Our target is the archaeal molybdenum cofactor biosynthesis protein MoaE: MIALRRTRIDVEAVLDTVRRQDAGAVAVFLGTVRADPGVRALDYEVFGPMARAKLREVADAARARFGVLAMSIVHRLGHVPLGEDAVVIACSAPHRAAAFEACAWTMDEVKRIVPIWKSELPPSPAKARARKRRKDRAGPRRPRASPPRRG

Our starting binder is a nanobody, numbered sequentially along its chain: QVQLQESGGGLVQAGGSLRLSCTASGRTSDITFYGWFRQAPGKEREFVATVLWIGGSTDYADSVKGRFTISRDNAKNTVYLQMNSLKPEDTAVYYCAAIVPDPDSDFGNELYWGQGTQVTVSS

A model of the two together, with the target as the first chain:
């Protein structure tokens, strides 16, 4: 399964797509939204329609490189709340070494050649005060995720 | 940090052409994608075109296919948008964007924006 979805990822359904009678191992990576100071959620977006084609390219390369039996990559787009999954990578292999290696390698390649990016969503008013105090103490600001307004 | 500077915007008559440039500076070796977005007055930003830095794969919004071409000059860390057969609906601020891996994230990338360049297409 290679998918971009704007809804919560059903992890059990993704795992089911890679189960095989000839697989002795299933490895999974869950990329979850981490509780960094002042962050309530992340917004995930893509550059154009090529993202799905690039995800498929990564999955095909992983199968060829590691000899895995099946692989699924599901990336969530849009609003992803704290603690929810932004990406699920699942793969099956005869033995655990290939499954773990392919899973890890696949995440690295998705990050490198798939045009997906994230941006931080605004916190609540109470968390906005706390976030402001931490940013006043911290170093350089992170770049904005949206284009600046003219003006 | 990555800084992006657009140039080449201006006023042009419908049916005319413009070439936008975007030059990257800073930690440019980490850039994986360049792209162009635009924002017309009162509208949300929209994707225009992108290029994968390695391998040169490109993609376009349907509204600009066949009229716009994205290209790059690796030696100058510069990406171009050639805009042909311009229409009044192409009037917008055009923003260069770059995707860079976030070193503090196991799976996330960040987006850097330029300041924008105005393109105005008159009838």
């Amino acid at each position: 399964m290679i998918a971009l979805r704007r809804t919560r990822i059903d992890v059990e359904a993704v795992l089911d797509t890679v189960r095989r009678q000839d697989a002795g191992a299933v490895a999974v990576f869950l990329g979850t939204v981490r509780a960094d100071p002042g962050v309530r959620a992340l917004d995930y977006e893509v550059f154009g329609p090529m993202a799905r084609a690039k995800l498929r390219e990564v999955a095909d390369a992983a199968r060829a490189r590691f000899g895995v039996l099946a692989m699924s990559i599901v990336h969530r787009l849009g609003h992803v709340p704290l603690g929810e999954d932004a990406v699920v990578i699942a793969c099956s292999a005869p033995h655990r070494a290939a499954a773990f290696e392919a899973c890890a390698w696949t995440m690295d390649e998705v990050k490198r050649i798939v045009p997906i990016w994230k941006s931080e969503l605004p916190p609540s008013p109470a968390k906005a005060r706390a976030r402001k105090r931490r940013k006043d103490r911290a170093g350089p600001r992170r770049p904005r995720a949206s284009p600046p307004r003219r003006g | 940090q990555v800084q992006l500077q657009e140039s080449g915007g201006g006023l042009v008559q419908a049916g005319g052409s413009l070439r936008l440039s975007c030059t990257a500076s800073g930690r440019t070796s980490d850039i994986t994608f360049y792209g162009w977005f635009r924002q017309a007055p009162g509208k949300e930003r929209e994707f225009v075109a992108t290029v994968l830095w390695i391998g040169g794969s490109t993609d376009y919004a349907d509204s600009v296919k066949g009229r716009f071409t994205i290209s790059r000059d690796n030696a100058k860390n510069t990406v171009y948008l050639q805009m042909n057969s311009l229409k009044p609906e192409d009037t917008a601020v055009y923003y260069c964007a770059a995707i860079v891996p976030d070193p503090d994230s196991d799976f996330g990338n960040e987006l850097y924006w330029g300041q924008g360049t105005q393109v105005t297409v008159s009838s």

The site on MoaE includes loop residues F47 and P115, helix residues M50, K111 and I113, and a strand running from I116 to K118. Every structure and binding effect we discuss is a model prediction, with no experiment behind it. We compare each candidate with the baseline, the best design so far, and all replacements are in the nanobody.

## Candidate 1: L111F

The predicted change in binding for L111F is a decrease. Both side chains at this CDR3 position touch target F47 and W117, but the pose shifts and binder F33 loses target M50. The ring may be too bulky here.

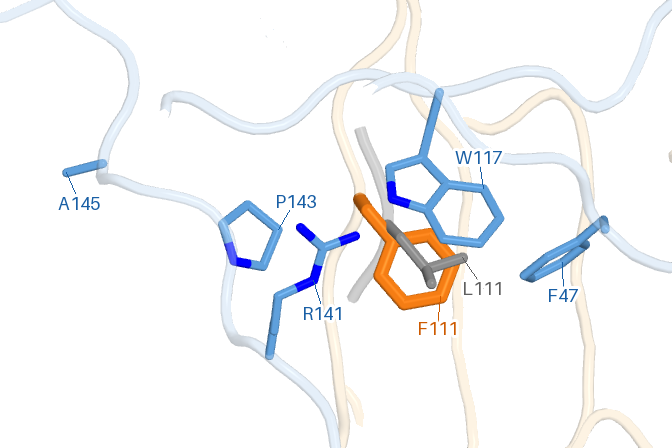
L111F near target F47 and W117, with the old side chain gray, the new one orange and the target blue. Throughout, dashed lines are the polar contacts of just the one model drawn; some don't hold up in repeat predictions, and the text doesn't count them.

## Candidate 2: D102Y

Against the baseline, D102Y loses heavily on predicted affinity. In CDR3, D102 forms a salt bridge with target K118, and its backbone hydrogen-bonds to target K111. Tyrosine yields no reliable pose, so we can only suspect that the missing charge matters.

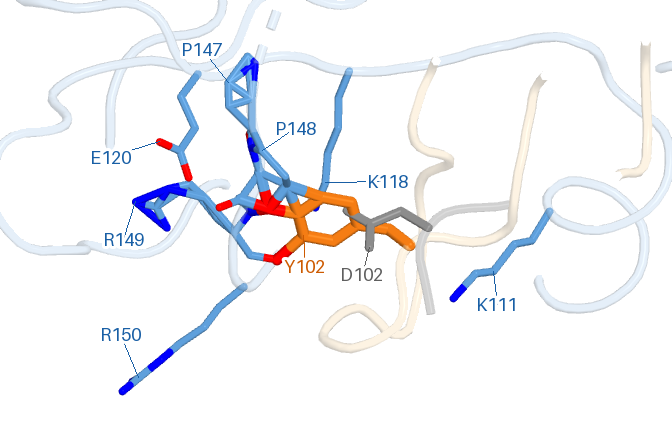
D102Y with target K111, K118 and E120.

## Candidate 3: N109D+L111P

Owing to N109D+L111P, the modelled complex weakens sharply. N109, in CDR3, hydrogen-bonds to the backbone of target K111, I116 and K118. Aspartate trades all that for a salt bridge with K111, while proline keeps target W117 but loses target F47. The pose shifts and binder F33 loses contacts too. Either replacement could be responsible.

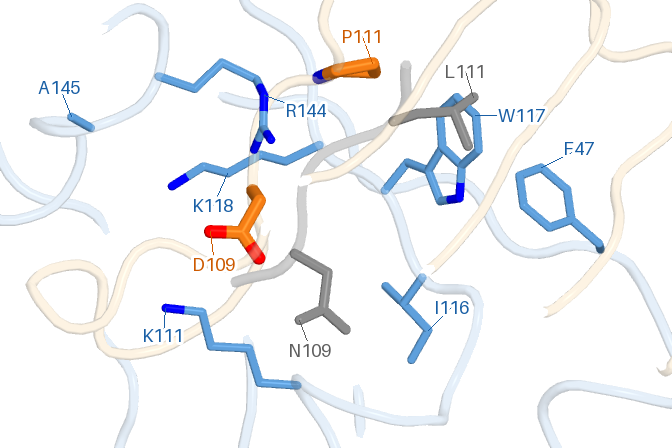
N109D+L111P with target F47, K111, I116, W117 and K118.

## Candidate 4: G108P

For G108P, the prediction is greatly weakened binding. This CDR3 glycine only grazes target K111 and K118, yet proline leaves us without a trustworthy pose. Its ring may forbid a backbone shape the loop needs.

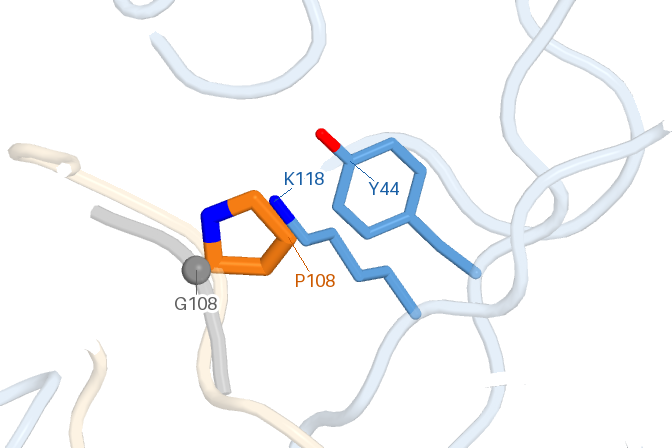
G108P beside target Y44 and K118.

## Candidate 5: D59G+N109T

D59G+N109T is expected to bind far worse than the baseline. In CDR2, D59 rests on target P49 and M50 and hydrogen-bonds to the M50 backbone, whereas glycine hardly reaches M50. T109 keeps the bond to target I116 but loses those to K111 and K118. Both losses plausibly count.

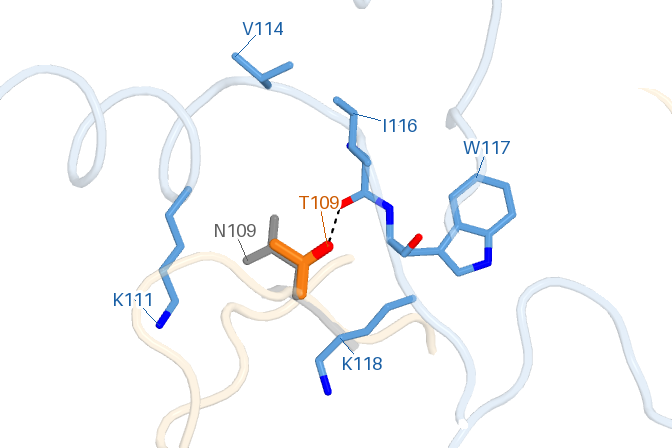
N109T with target K111, I116, W117 and K118.

## Candidate 6: Y34M+E110V

After Y34M+E110V, the predicted affinity is higher. CDR1 position 34 only brushes target F47, before and after. In CDR3, valine settles against target K118, which glutamate scarcely touched. The pose shifts, bringing binder F47 onto target P49 and binder A97 onto target F47. Closer packing may explain the gain, though we cannot credit either replacement alone. This becomes our baseline.

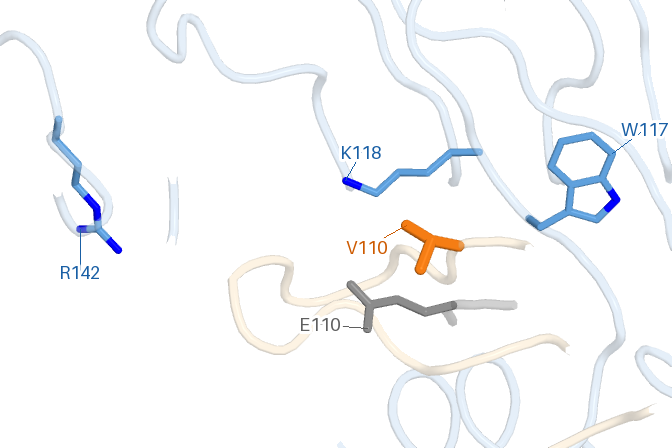
E110V beside target W117 and K118.

## Candidate 7: P103N+D104R

With P103N+D104R, computed binding decreases. CDR3 position 103 has no lasting target contact either way. Arginine at 104 keeps the backbone hydrogen bond to target R34 but loses aspartate's salt bridge, and the pose shifts. Escaping the like charge of target D36 seems not to compensate, although losing proline's stiffness could also hurt.

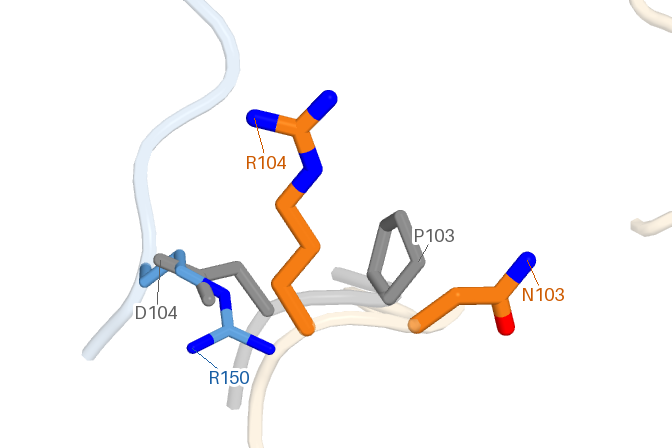
P103N+D104R with target R150, the old binder laid onto the new pose.

## Candidate 8: F33W

F33W roughly ties with the baseline on predicted affinity. F33, in CDR1, lies against target F47, M50, I113, V114 and P115. Tryptophan gives up V114, reaches K54 and hydrogen-bonds to the I113 backbone. The trade appears even, and we keep phenylalanine.

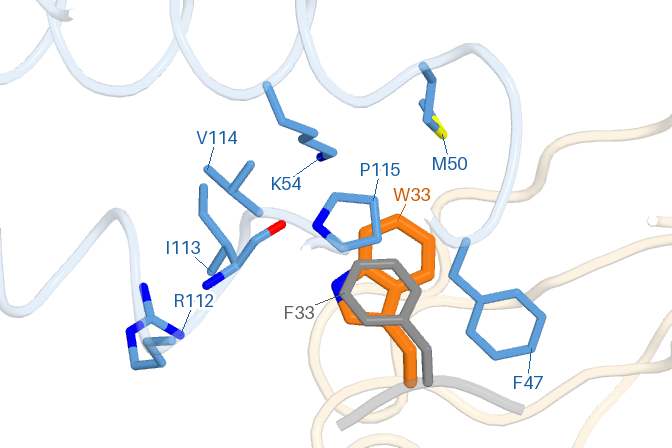
F33W among target F47, M50, K54, I113, V114 and P115.

## Candidate 9: G108D

G108D strengthens the modelled complex. Where glycine offered almost nothing, aspartate packs against target Y44 and K118, hydrogen-bonding to the first and forming a salt bridge with the second. These bonds apparently outweigh binder F107 losing target Y44 and A86. We carry D108 forward.

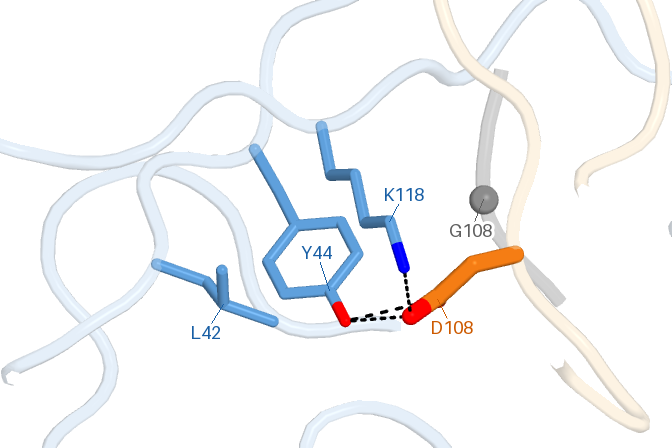
G108D with target L42, Y44 and K118.

## Candidate 10: L52F

For L52F, the prediction is essentially unchanged binding. Either side chain at this CDR2 position leans on target I113, and the larger ring finds no new partner. Leucine stays.

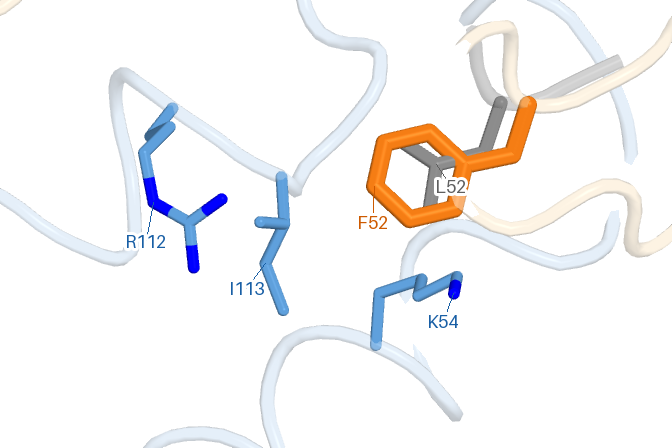
L52F near target K54, R112 and I113.

## Candidate 11: D108F

D108F is expected to bind much worse than the baseline. The ring touches target L42, Y44 and K118, but the hydrogen bond and salt bridge are gone. This spot seems to reward a compact, charged partner over hydrophobic bulk.

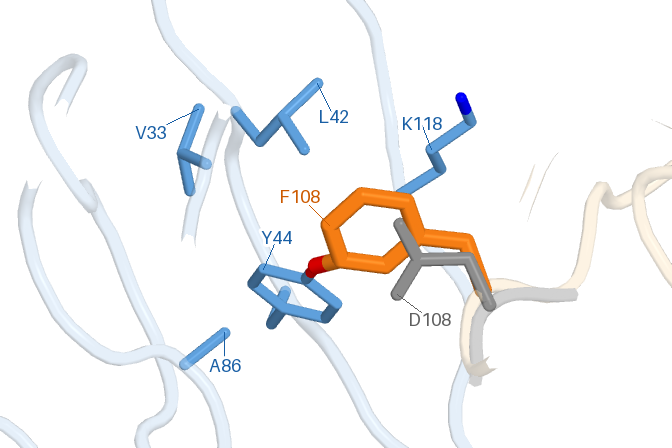
D108F with target L42, Y44 and K118.

## Candidate 12: G35I

After G35I, the predicted affinity is about the same. Isoleucine in CDR1 packs against target F47, which glycine only skimmed. But the pose shifts: binder F33 loses that same ring, and binder F47 loses target G48 and P49. Gain and losses seem to cancel, so glycine stays.

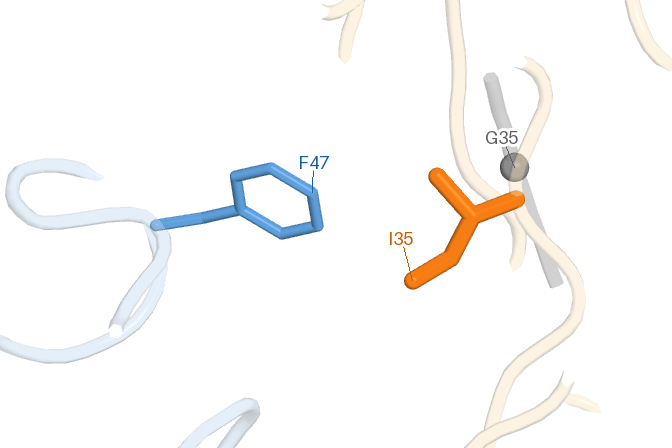
G35I beside target F47.

## Candidate 13: I99M

With I99M, computed binding increases. This CDR3 residue keeps target F47 and P115 and now reaches W117 as well. Methionine is longer and unbranched, which probably lets it follow this hydrophobic surface further. M99 joins the baseline.

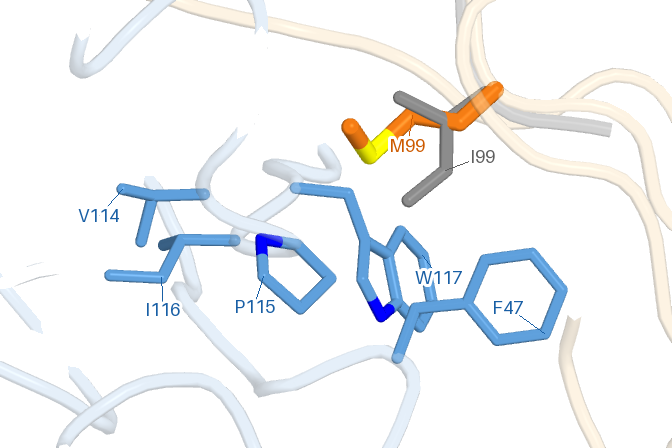
I99M with target F47, P115 and W117.

## Candidate 14: F107V

Against the baseline, F107V comes out about level on predicted affinity. Valine at this CDR3 position holds on to target F29, V87 and M107 while letting go of G31 and T32. The retained hydrophobic contacts may be the ones that matter. We keep F107.

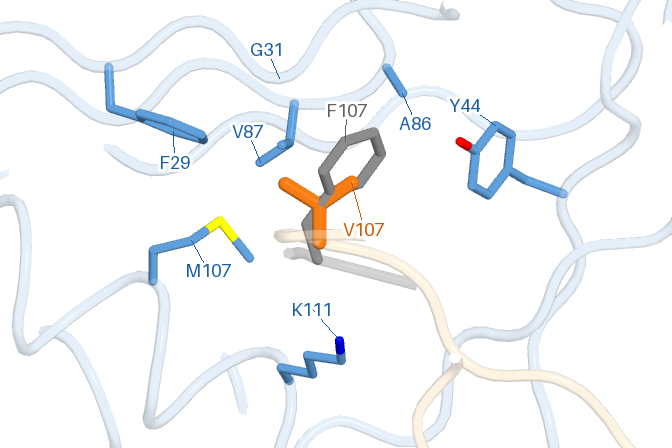
F107V among target F29, G31, V87 and M107.

## Candidate 15: F33R

Owing to F33R, the modelled complex weakens. Like tryptophan, arginine hydrogen-bonds to the backbone of target I113, but it packs only against target F47 and P115. Binder D59 also swaps its P49 contact and M50 hydrogen bond for a salt bridge with target K54. This patch seems to prefer an aromatic face to a charge.

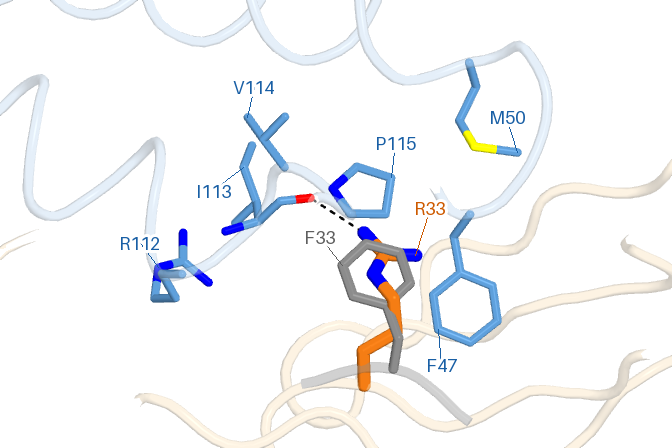
F33R with target F47, M50, I113, V114 and P115.

## Candidate 16: S57Y+N109Y

For S57Y+N109Y, the prediction is severely weakened binding. In the baseline, S57 in CDR2 hydrogen-bonds to target K54, and N109 bonds to the target backbone. The tyrosines give no dependable pose. Crowding is plausible, but we cannot say at which position.

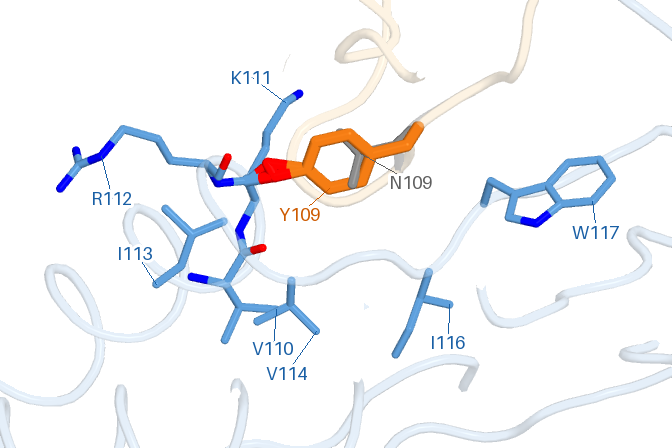
N109Y with target K111, V114, I116 and W117.

## What MoaE wants from a binder

Our best design carries Y34M+I99M+G108D+E110V, and is predicted to bind far better than the start, with a confidently modelled interface.

Here is its sequence: QVQLQESGGGLVQAGGSLRLSCTASGRTSDITFMGWFRQAPGKEREFVATVLWIGGSTDYADSVKGRFTISRDNAKNTVYLQMNSLKPEDTAVYYCAAMVPDPDSDFDNVLYWGQGTQVTVSS

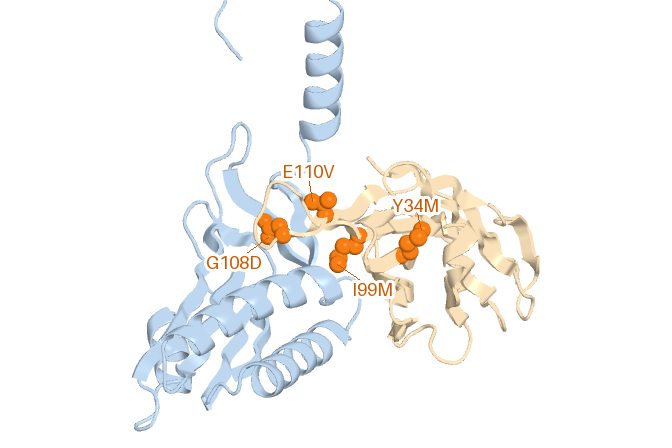
The final complex, with the target pale blue, the binder pale orange and the changed side chains as orange spheres.

So what do the predictions favor? First, hydrophobic cover for the target surface around F47, P115 and W117, with an aromatic residue at binder position 33, methionine at 99 and leucine at 111. Binder position 107 covers a further patch, around target F29, V87 and M107, where valine does about as well as phenylalanine.

Second, they favor aspartates at binder positions 102 and 108 facing target K118, with D108 also bonding to target Y44. Binder N109, D59 and D104 look worth keeping for their hydrogen bonds and, for D104, its salt bridge, although each was replaced only alongside another residue. Likewise, binder M34 and V110 are supported only as a pair.

Finally, the predictions argue against aromatic rings at binder positions 102, 108 and 111, proline at 108 and arginine at 33. Extra bulk at 35 or 52 brings no predicted gain. On this target, a new contact seems most useful when it preserves the surrounding packing or adds a well-placed polar bond.